An antibody Fv against a DUF2635 domain-containing protein from Arsenophonus nasoniae

The starting design was an antibody Fv that met the DUF2635 domain-containing protein of Arsenophonus nasoniae with both chains, the heavy mainly against loops and the light reaching onto strands. All structures and outcomes here were computed, so experiments might show different effects on binding.

Target: MSYQRLWFVKPKDNRLVPVPYYPDDPLMLLPEEGMWIKENQYWRNRRDDGDIKILDIRDPDNPVRKQPKTTDKTDKKVSEE

Starting design: VH: QVQLLESGAELARPGASVKLSCKASGYTSTNFVMQWVRQRPGQGLEWIGAIQMLTGATRYSQKFKGKATLTADTSSSTASMQLSSLASEDSAVYYCARGALVLEYWGQGTSVTVSS VL: DIQMTQSPSSLSASLGGKVTITCKANQDIDDELAWYQHKPGKGPRLLIYYADLLESGISSRFSGSGSGRDYSFSISNLEPEDAATYYCLQFGSASRTFGGGTKLEIK

Computed backbone of the complex, before any changes:
């Protein structure tokens, strides 16, 4: 069981936000579709500076959030039985 | 809605080069990472490398340095992988996948057959 | 590179049953592990990332657990469509590594 709080974040207003996930990795910019990150001081600073939007939170002290409800037949088929 | 459209099957002779392409659709931005994976017959998945589509920055598995070259065309949202000096062990299905940390959206794969 | 040991390499199970497969890393990867389903003729499908976070649209019959170096993946109430090869992926380093895979047959 992970005790790490996760945030789902997207860049605000098409900003280019570095993602310091791996040391010295030039690949990591926060993608427009967003990503789950481990919440830490860097990401709190990005929130406070207005660089990111936080759209979902996984908190180990709270129940896992329900998956988004969908009427898509593909999702319904996968999620049933 | 993201879709990855991979180029068609390739048949090549040993020593040749091929260029595989992967076009992303469903978004207007090229700020994403495209990753490449192969699967040889009867084997598991092998990570090849990744490219940041916006900046052109790359990272390769050590095994594939010198074998694979990744490029990006931001105007068409198309990633390409050139495989050089083909050998029989390069016969495989090659996948592109979109995602910065994990490989979240995958293409259907492109078959490359190297026949002697 | 981080090495992943996945077991078993294959297994067979009955409809409605439950299976569990494991991946072990040769170093701590701090929950930076994903699980994929791969069926012939199709691209792999992401099921779980960060060890236990279910991808949107994926059935809750799939679950993940573990920490440190030791991770598990389970499928409950097996359906015929679950026949596939399953892989773990570590993303604790910039160079990703897949586990060797587990071929699941449904009888």
């Amino acid at each position: 069981m992970s005790y790490q709080r996760l945030w789902f974040v997207k860049p605000k207003d098409n900003r280019l936000v570095p993602v310091p996930y791996y040391p010295d990795d030039p690949l990591m910019l926060l993608p427009e579709e967003g990503m789950w990150i481990k919440e830490n001081q860097y990401w709190r600073n990005r929130r406070d500076d207005g660089d990111i939007k936080i759209l979902d939170i996984r908190d180990p002290d709270n129940p896992v959030r329900k998956q988004p409800k969908t009427t898509d037949k593909t999702d319904k088929k996968v999620s049933e039985e | 809605q993201v879709q990855l459209l991979e180029s068609g099957a390739e048949l090549a002779r040993p020593g040749a080069s091929v260029k595989l392409s992967c076009k992303a659709s469903g978004y207007t931005s090229t700020n994403f990472v495209m990753q490449w994976v192969r699967q040889r017959p009867g084997q598991g998945l092998e990570w090849i490398g990744a490219i940041q589509m916006l900046t052109g920055a790359t990272r390769y598995s050590q095994k594939f340095k010198g074998k694979a070259t990744l490029t990006a065309d931001t105007s068409s949202s198309t990633a390409s992988m050139q495989l050089s000096s083909l050998a029989s062990e390069d016969s495989a299905v090659y996948y592109c996948a979109r995602g910065a940390l994990v490989l979240e959206y995958w293409g259907q794969g492109t078959s490359v057959t190297v026949s002697s | 590179d981080i090495q992943m040991t996945q077991s078993p390499s294959s297994l067979s199970a009955s409809l409605g049953g439950k299976v569990t497969i494991t991946c072990k890393a040769n170093q701590d990867i701090d929950d930076e592990l994903a699980w994929y389903q791969h069926k012939p003729g199709k691209g792999p499908r992401l099921l779980i990332y960060y060890a236990d976070l279910l991808e949107s649209g994926i059935s809750s019959r799939f679950s993940g657990s573990g920490s440190g170096r030791d991770y598990s993946f389970s499928i409950s109430n097996l359906e015929p469509e679950d026949a596939a090869t399953y892989y773990c992926l570590q993303f604790g380093s910039a160079s990703r590594t897949f586990g060797g895979g587990t071929k699941l047959e449904i009888k």

Numbering runs sequentially along each chain. H: and L: mark the binder's heavy and light chains, and residues without a prefix are the target's.

CDR-H1 lay against Glu32 and Glu33, while CDR-H3 rested on Tyr21, Tyr22, Met28 and Met35. The light chain covered Trp36 and shared the two tyrosines. Salt bridges tied the binder to Asp25, Glu33, Lys38 and Arg58. Each mutant was built on the baseline, the best design up to that point, and compared with it.

The first mutant had leucine in place of H:Ala100 in CDR-H3 and alanine in place of L:Asp52 in CDR-L2. The old alanine had only grazed Met28, and the aspartate had formed the salt bridge with Arg58. Predicted affinity was higher, and this became the baseline. H:Leu100 nestled among Val19, Met28, Pro31 and Met35, while L:Ala52 gave up the bridge. Filling that hydrophobic patch was a plausible source of the gain, though the mutations were not tested separately.

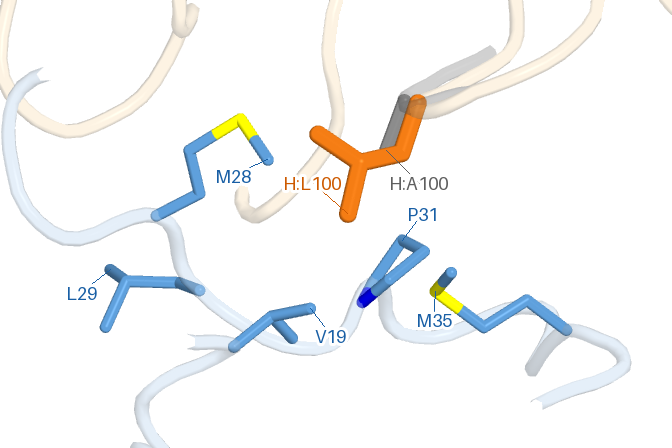
Leucine in place of H:Ala100 near Val19, Met28, Pro31 and Met35, with the old side chain gray, the new one orange and the target's residues blue. Throughout, dashed lines are the polar contacts of just the one model drawn; the text goes by what most predictions agree on, which may be fewer bonds.

Glutamine in place of H:Leu100 then altered the residue lying in that patch. The mutant was predicted to bind worse, and leucine stayed. Glutamine hydrogen-bonded to the backbone of Leu29 but lost Val19, the pose shifted, and CDR-H1 lost hydrogen bonds to Glu32. A polar amide probably suited these greasy surroundings poorly.

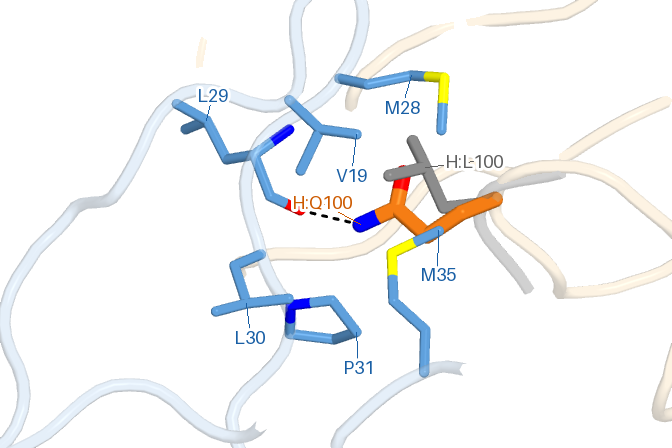
Glutamine in place of H:Leu100, with Val19, Met28, Leu29, Pro31 and Met35.

In CDR-L1, aspartate went in place of L:Glu32, which had lain against Tyr21 and Lys38, hydrogen-bonding to the first and forming a salt bridge with the second. Predicted affinity rose, and the aspartate was kept. It preserved both polar interactions, and L:Asp30 gained a hydrogen bond to Gln4, although CDR-H1 lost some to Glu32. The shorter acid may have held the same partners with less flexibility to give up.

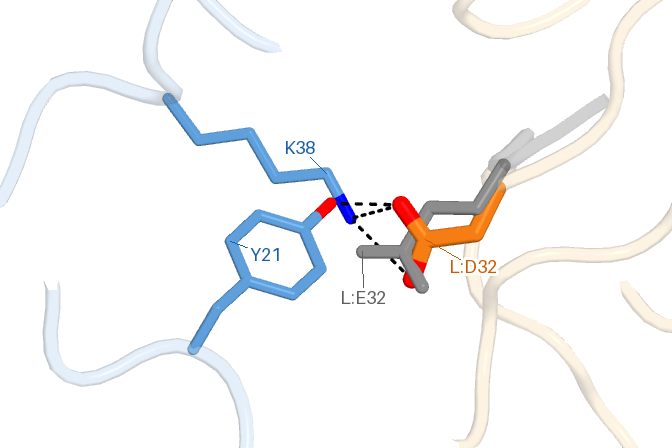
Aspartate in place of L:Glu32, beside Tyr21 and Lys38.

Next came arginine in place of H:Leu101, the CDR-H3 residue resting on Tyr21, Tyr22 and Met35. This was predicted to bind worse and was dropped. Arginine kept those neighbours and added a hydrogen bond to Tyr22, but L:Asp32 lost its hold on Tyr21. A long, charged side chain seemed to disturb this aromatic spot where the two chains met.

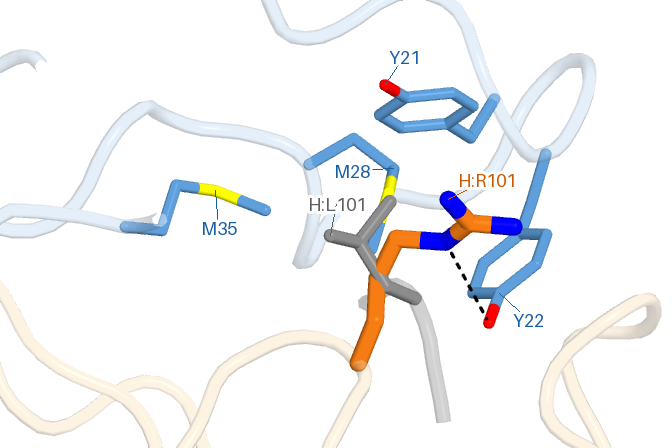
Arginine in place of H:Leu101, among Tyr21, Tyr22, Met28 and Met35.

Tyrosine in place of L:Leu53 changed a CDR-L2 residue that had touched Leu6 and Trp36. The resulting Fv was predicted to bind better and took over as the baseline. The ring left Trp36 but spanned Tyr3, Leu6, Arg58 and Pro63, with a hydrogen bond to the backbone of Gln4. Nearby, L:Tyr49 gained hydrogen bonds to Trp36 and Arg58. The broader side chain probably helped by covering surface beyond the leucine's reach.

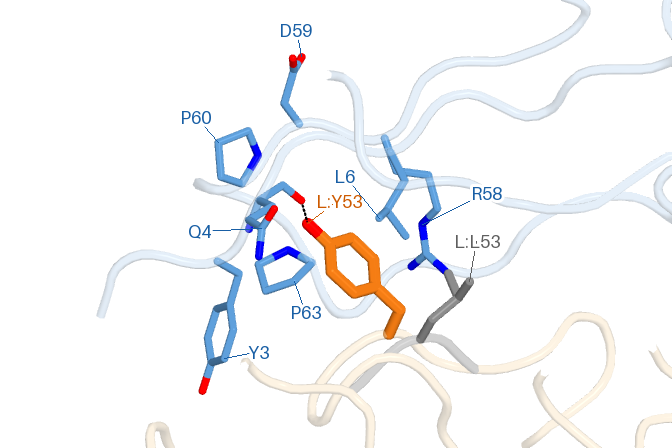
Tyrosine in place of L:Leu53, with Tyr3, Gln4, Leu6, Arg58 and Pro63.

One mutant combined tyrosine in place of H:Ser29 in CDR-H1 with tyrosine in place of L:Phe91 in CDR-L3. The serine had hydrogen-bonded to Glu32, and the phenylalanine's backbone to Tyr22. Predicted affinity was about the same, so the baseline stood. H:Tyr29 lay along Glu32 and Glu33, H:Thr30 and H:Asn31 made new hydrogen bonds to Glu32, and L:Tyr91 kept the backbone bond. The added contacts brought no evident net benefit.

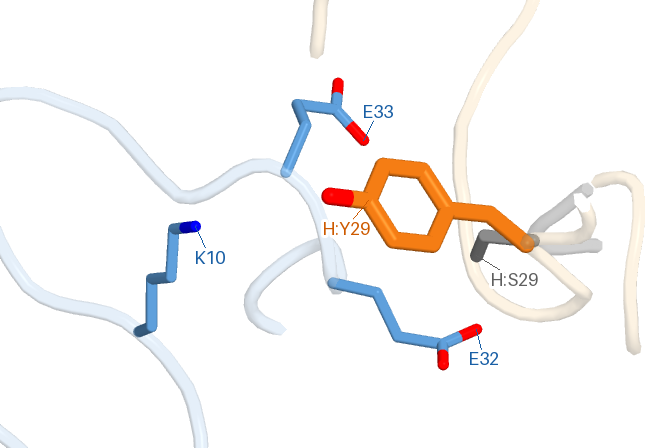
Tyrosine in place of H:Ser29, near Lys10, Glu32 and Glu33.

Tyrosine in place of H:Ser29 was tried again, now with isoleucine in place of framework residue L:Tyr49 and proline in place of L:Ala94 in CDR-L3. The serine had bonded to Glu32, L:Tyr49 had touched Leu6 and bonded to Trp36 and Arg58, and the alanine had met Tyr22. The combination had higher predicted affinity, and all three were carried forward. CDR-H1 rearranged its contacts as before, L:Ile49 retained only nonpolar contact with Trp36, and L:Pro94 sat against Tyr22. Proline may have stiffened its loop, but no single mutation could be credited.

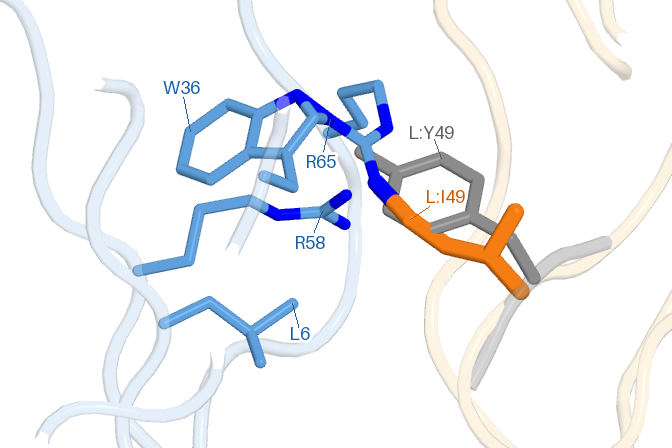
Isoleucine in place of L:Tyr49, with Leu6, Trp36, Arg58 and Arg65.

At the rim, aspartate went in place of H:Leu54 in CDR-H2, along with leucine in place of L:Glu55 and lysine in place of L:Ser56 in CDR-L2. The old residues had only brushed the target, at Leu16, at Arg65, and at Arg65 and Gln67, respectively. Predicted affinity was lower, and none was kept. H:Asp54 and L:Leu55 found no stable partner, L:Lys56 just reached Arg58, and CDR-H1 lost hydrogen bonds to Leu30 and Glu32. Making the light chain more positive near two arginines may have contributed.

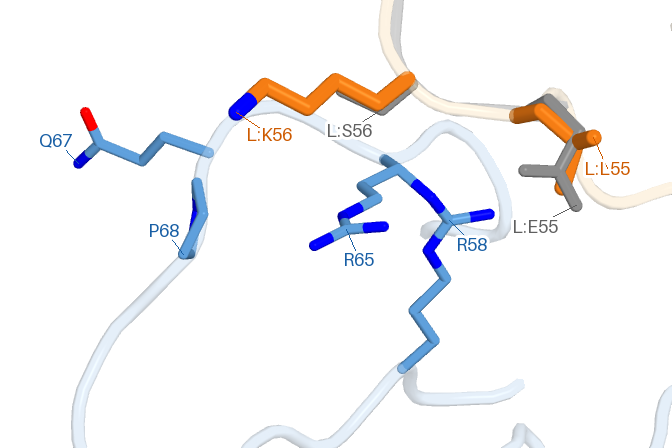
Leucine in place of L:Glu55 and lysine in place of L:Ser56, near Arg58, Arg65 and Gln67.

Tryptophan in place of L:Phe91 enlarged a residue that by now lay against Tyr21 as well as bonding to Tyr22 through its backbone. Predicted affinity hardly moved, and phenylalanine remained. Tryptophan made the same contacts, so the extra ring apparently had little to add.

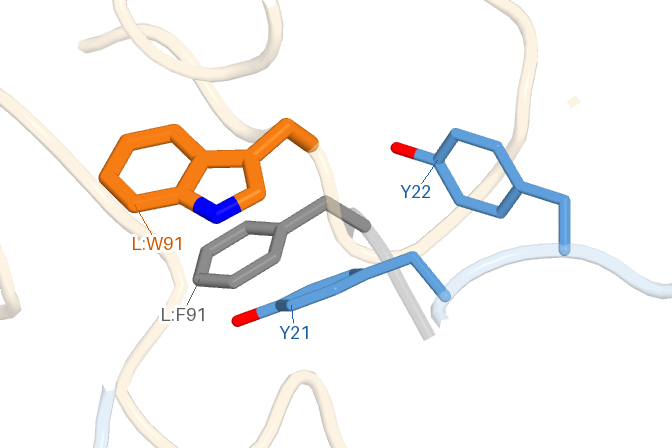
Tryptophan in place of L:Phe91, beside Tyr21 and Tyr22.

Another mutant carried tryptophan in place of H:Tyr29, serine in place of L:Ala52 and arginine in place of L:Ser93 in CDR-L3. The tyrosine had lain along Glu32 and Glu33, the alanine had come to touch Tyr3, and the serine's backbone had bonded to Tyr22. It was predicted to bind about as well as the baseline, which was retained. Tryptophan covered both glutamates, but L:Ser52 lost Tyr3 and L:Arg93 only skimmed Tyr22. L:Tyr53 traded Tyr3 and Pro63 for Pro60. Opposing effects could have cancelled.

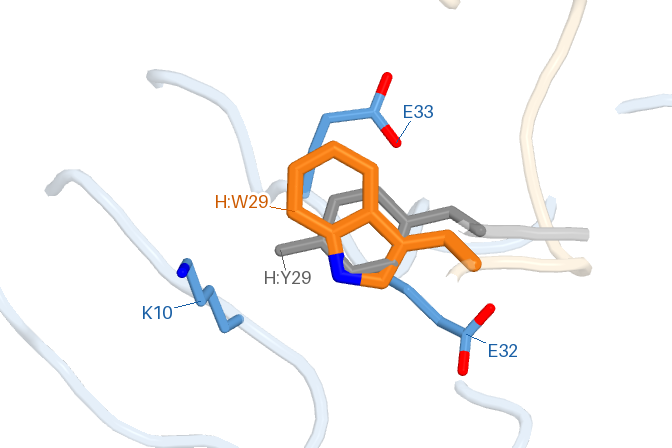
Tryptophan in place of H:Tyr29, near Lys10, Glu32 and Glu33.

Serine in place of L:Gly92 added a side chain at a CDR-L3 position in only marginal contact with Tyr22. There was no real change in predicted affinity, and the glycine stayed. Serine was equally peripheral, which probably explained the indifference.

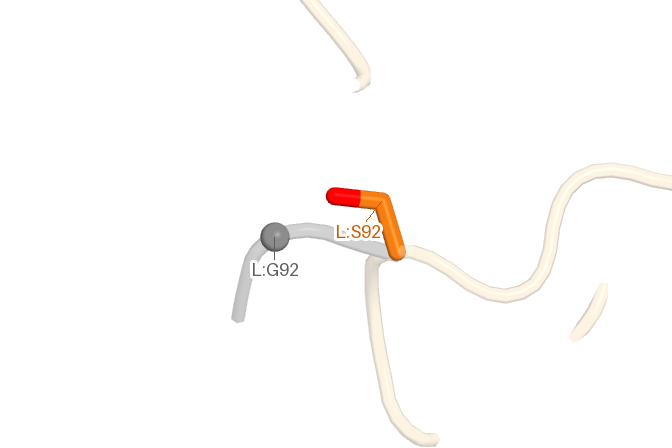
Serine in place of L:Gly92, with no target residue near enough to be drawn.

In CDR-H2, isoleucine was put in place of H:Ala57, which had touched Pro26. Predicted affinity was similar, so the mutation was left behind. Isoleucine reached Leu27 too, but more nonpolar contact at this edge seemed to count for little.

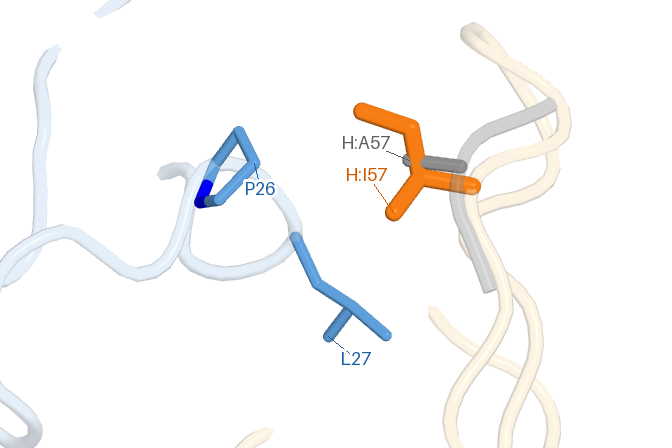
Isoleucine in place of H:Ala57, with Pro26 and Leu27.

Phenylalanine in place of L:Tyr53 removed the hydroxyl from the ring that spanned Tyr3, Leu6, Arg58 and Pro63 and bonded to the backbone of Gln4. The two were predicted to bind about equally, and tyrosine was retained. Phenylalanine lost only the hydrogen bond, suggesting that the ring accounted for the earlier gain over leucine.

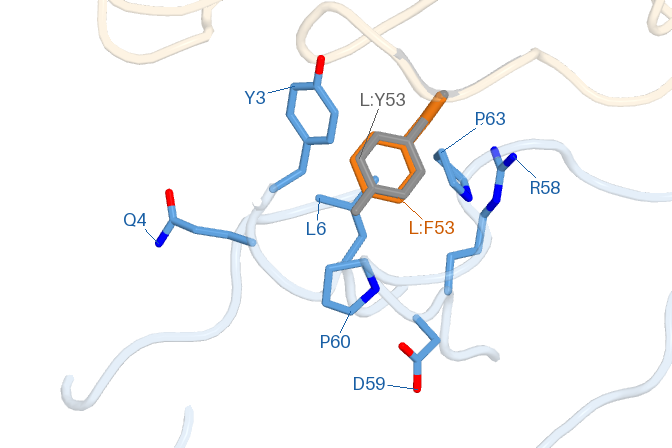
Phenylalanine in place of L:Tyr53, with Tyr3, Gln4, Leu6, Arg58 and Pro63.

Phenylalanine in place of H:Tyr29 made the same chemical change on the ring beside Glu32 and Glu33. Predicted affinity fell, leaving the baseline as it was. Phenylalanine still lay along both glutamates, while H:Arg98 fitted less closely against Glu33 and L:Asp31 lost Tyr3. These acids may have preferred a ring with a polar group, as in tyrosine or tryptophan, but the contacts gave no clear explanation.

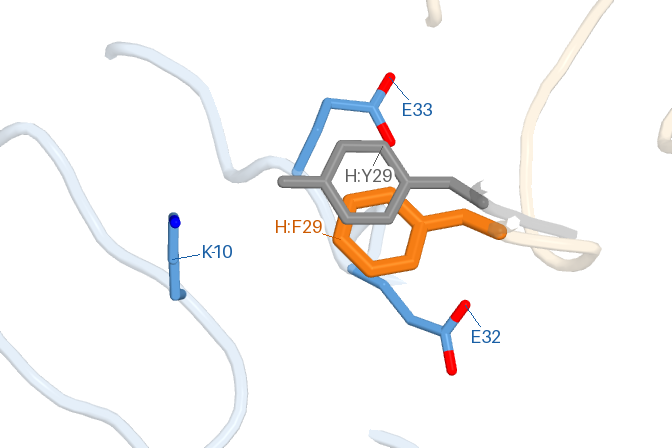
Phenylalanine in place of H:Tyr29, near Lys10, Glu32 and Glu33.

Glutamine in place of L:Asp30 neutralized a CDR-L1 residue that had held Lys38 by a salt bridge and a backbone hydrogen bond. Predicted affinity was essentially unchanged, and aspartate stayed. Only the bridge was lost, perhaps cheaply because L:Asp32 still paired with the lysine.

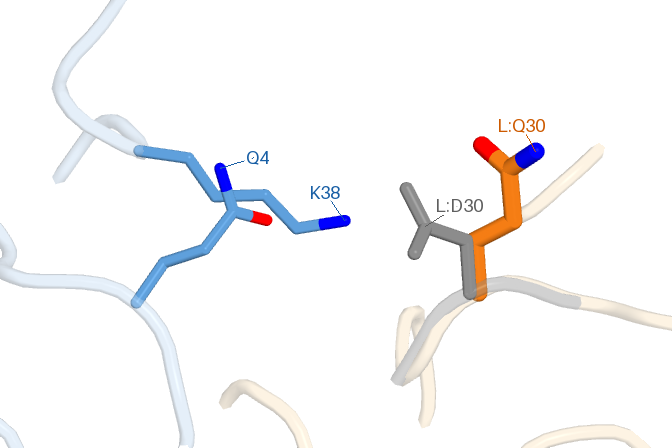
Glutamine in place of L:Asp30, with Gln4 and Lys38.

Arginine in place of L:Tyr50 exchanged a CDR-L2 ring that had rested on Leu6, Trp36 and Lys38 and bonded to the backbone of Trp36. This mutant was predicted to bind worse and was discarded. The pose shifted, and arginine bonded to Tyr21 with its positive charge close to Lys38. That lysine lost its backbone bond with L:Asp30 and its bridge with L:Asp32. Charge repulsion and the missing ring probably both contributed.

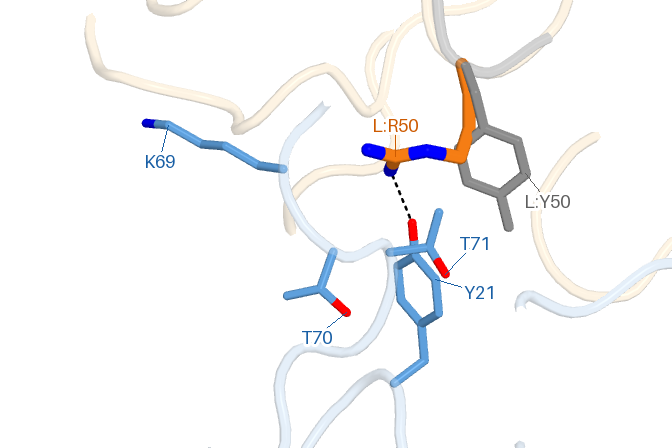
Arginine in place of L:Tyr50, with the old binder laid onto the new pose and Tyr21, Lys69, Thr70 and Thr71 drawn.

The best design overall therefore carried H:Tyr29, H:Leu100, L:Asp32, L:Ile49, L:Ala52, L:Tyr53 and L:Pro94. It was predicted to bind far better than the start, with a confidently modelled interface.

Final design: VH: QVQLLESGAELARPGASVKLSCKASGYTYTNFVMQWVRQRPGQGLEWIGAIQMLTGATRYSQKFKGKATLTADTSSSTASMQLSSLASEDSAVYYCARGLLVLEYWGQGTSVTVSS VL: DIQMTQSPSSLSASLGGKVTITCKANQDIDDDLAWYQHKPGKGPRLLIIYAAYLESGISSRFSGSGSGRDYSFSISNLEPEDAATYYCLQFGSPSRTFGGGTKLEIK

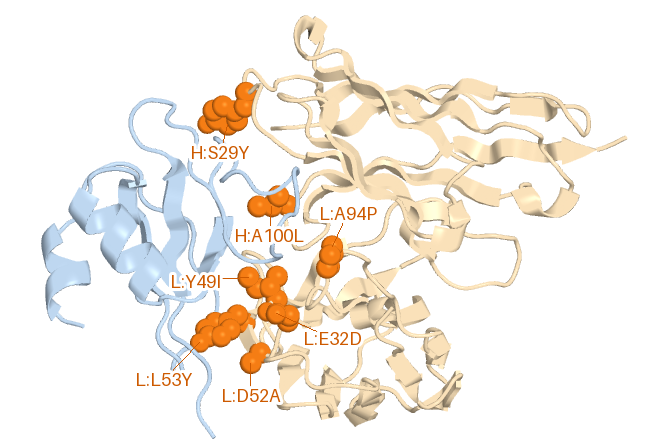
The whole final complex, with the target pale blue, the binder pale orange and side chains that differ from the start as orange spheres.

For this target, the predictions favored a hydrophobic centre, with H:Leu100 against Val19, Met28, Pro31 and Met35, and H:Leu101 against Tyr21 and Tyr22. Around it they favored aromatic rings: L:Tyr50 over Trp36 and Lys38, tyrosine or phenylalanine at L:53, and tyrosine over phenylalanine at H:29 beside the glutamates. A short acid at L:32 suited Tyr21 and Lys38. H:Arg59 and H:Arg98 paired with Asp25 and Glu33 in both the starting and final designs, but were never varied.

The predictions tolerated the substitutions tried at H:57, L:30, L:91 and L:92 without rewarding them. They disfavored polar or charged side chains in the hydrophobic centre and a positive charge beside Lys38, even when the new residue brought a hydrogen bond of its own.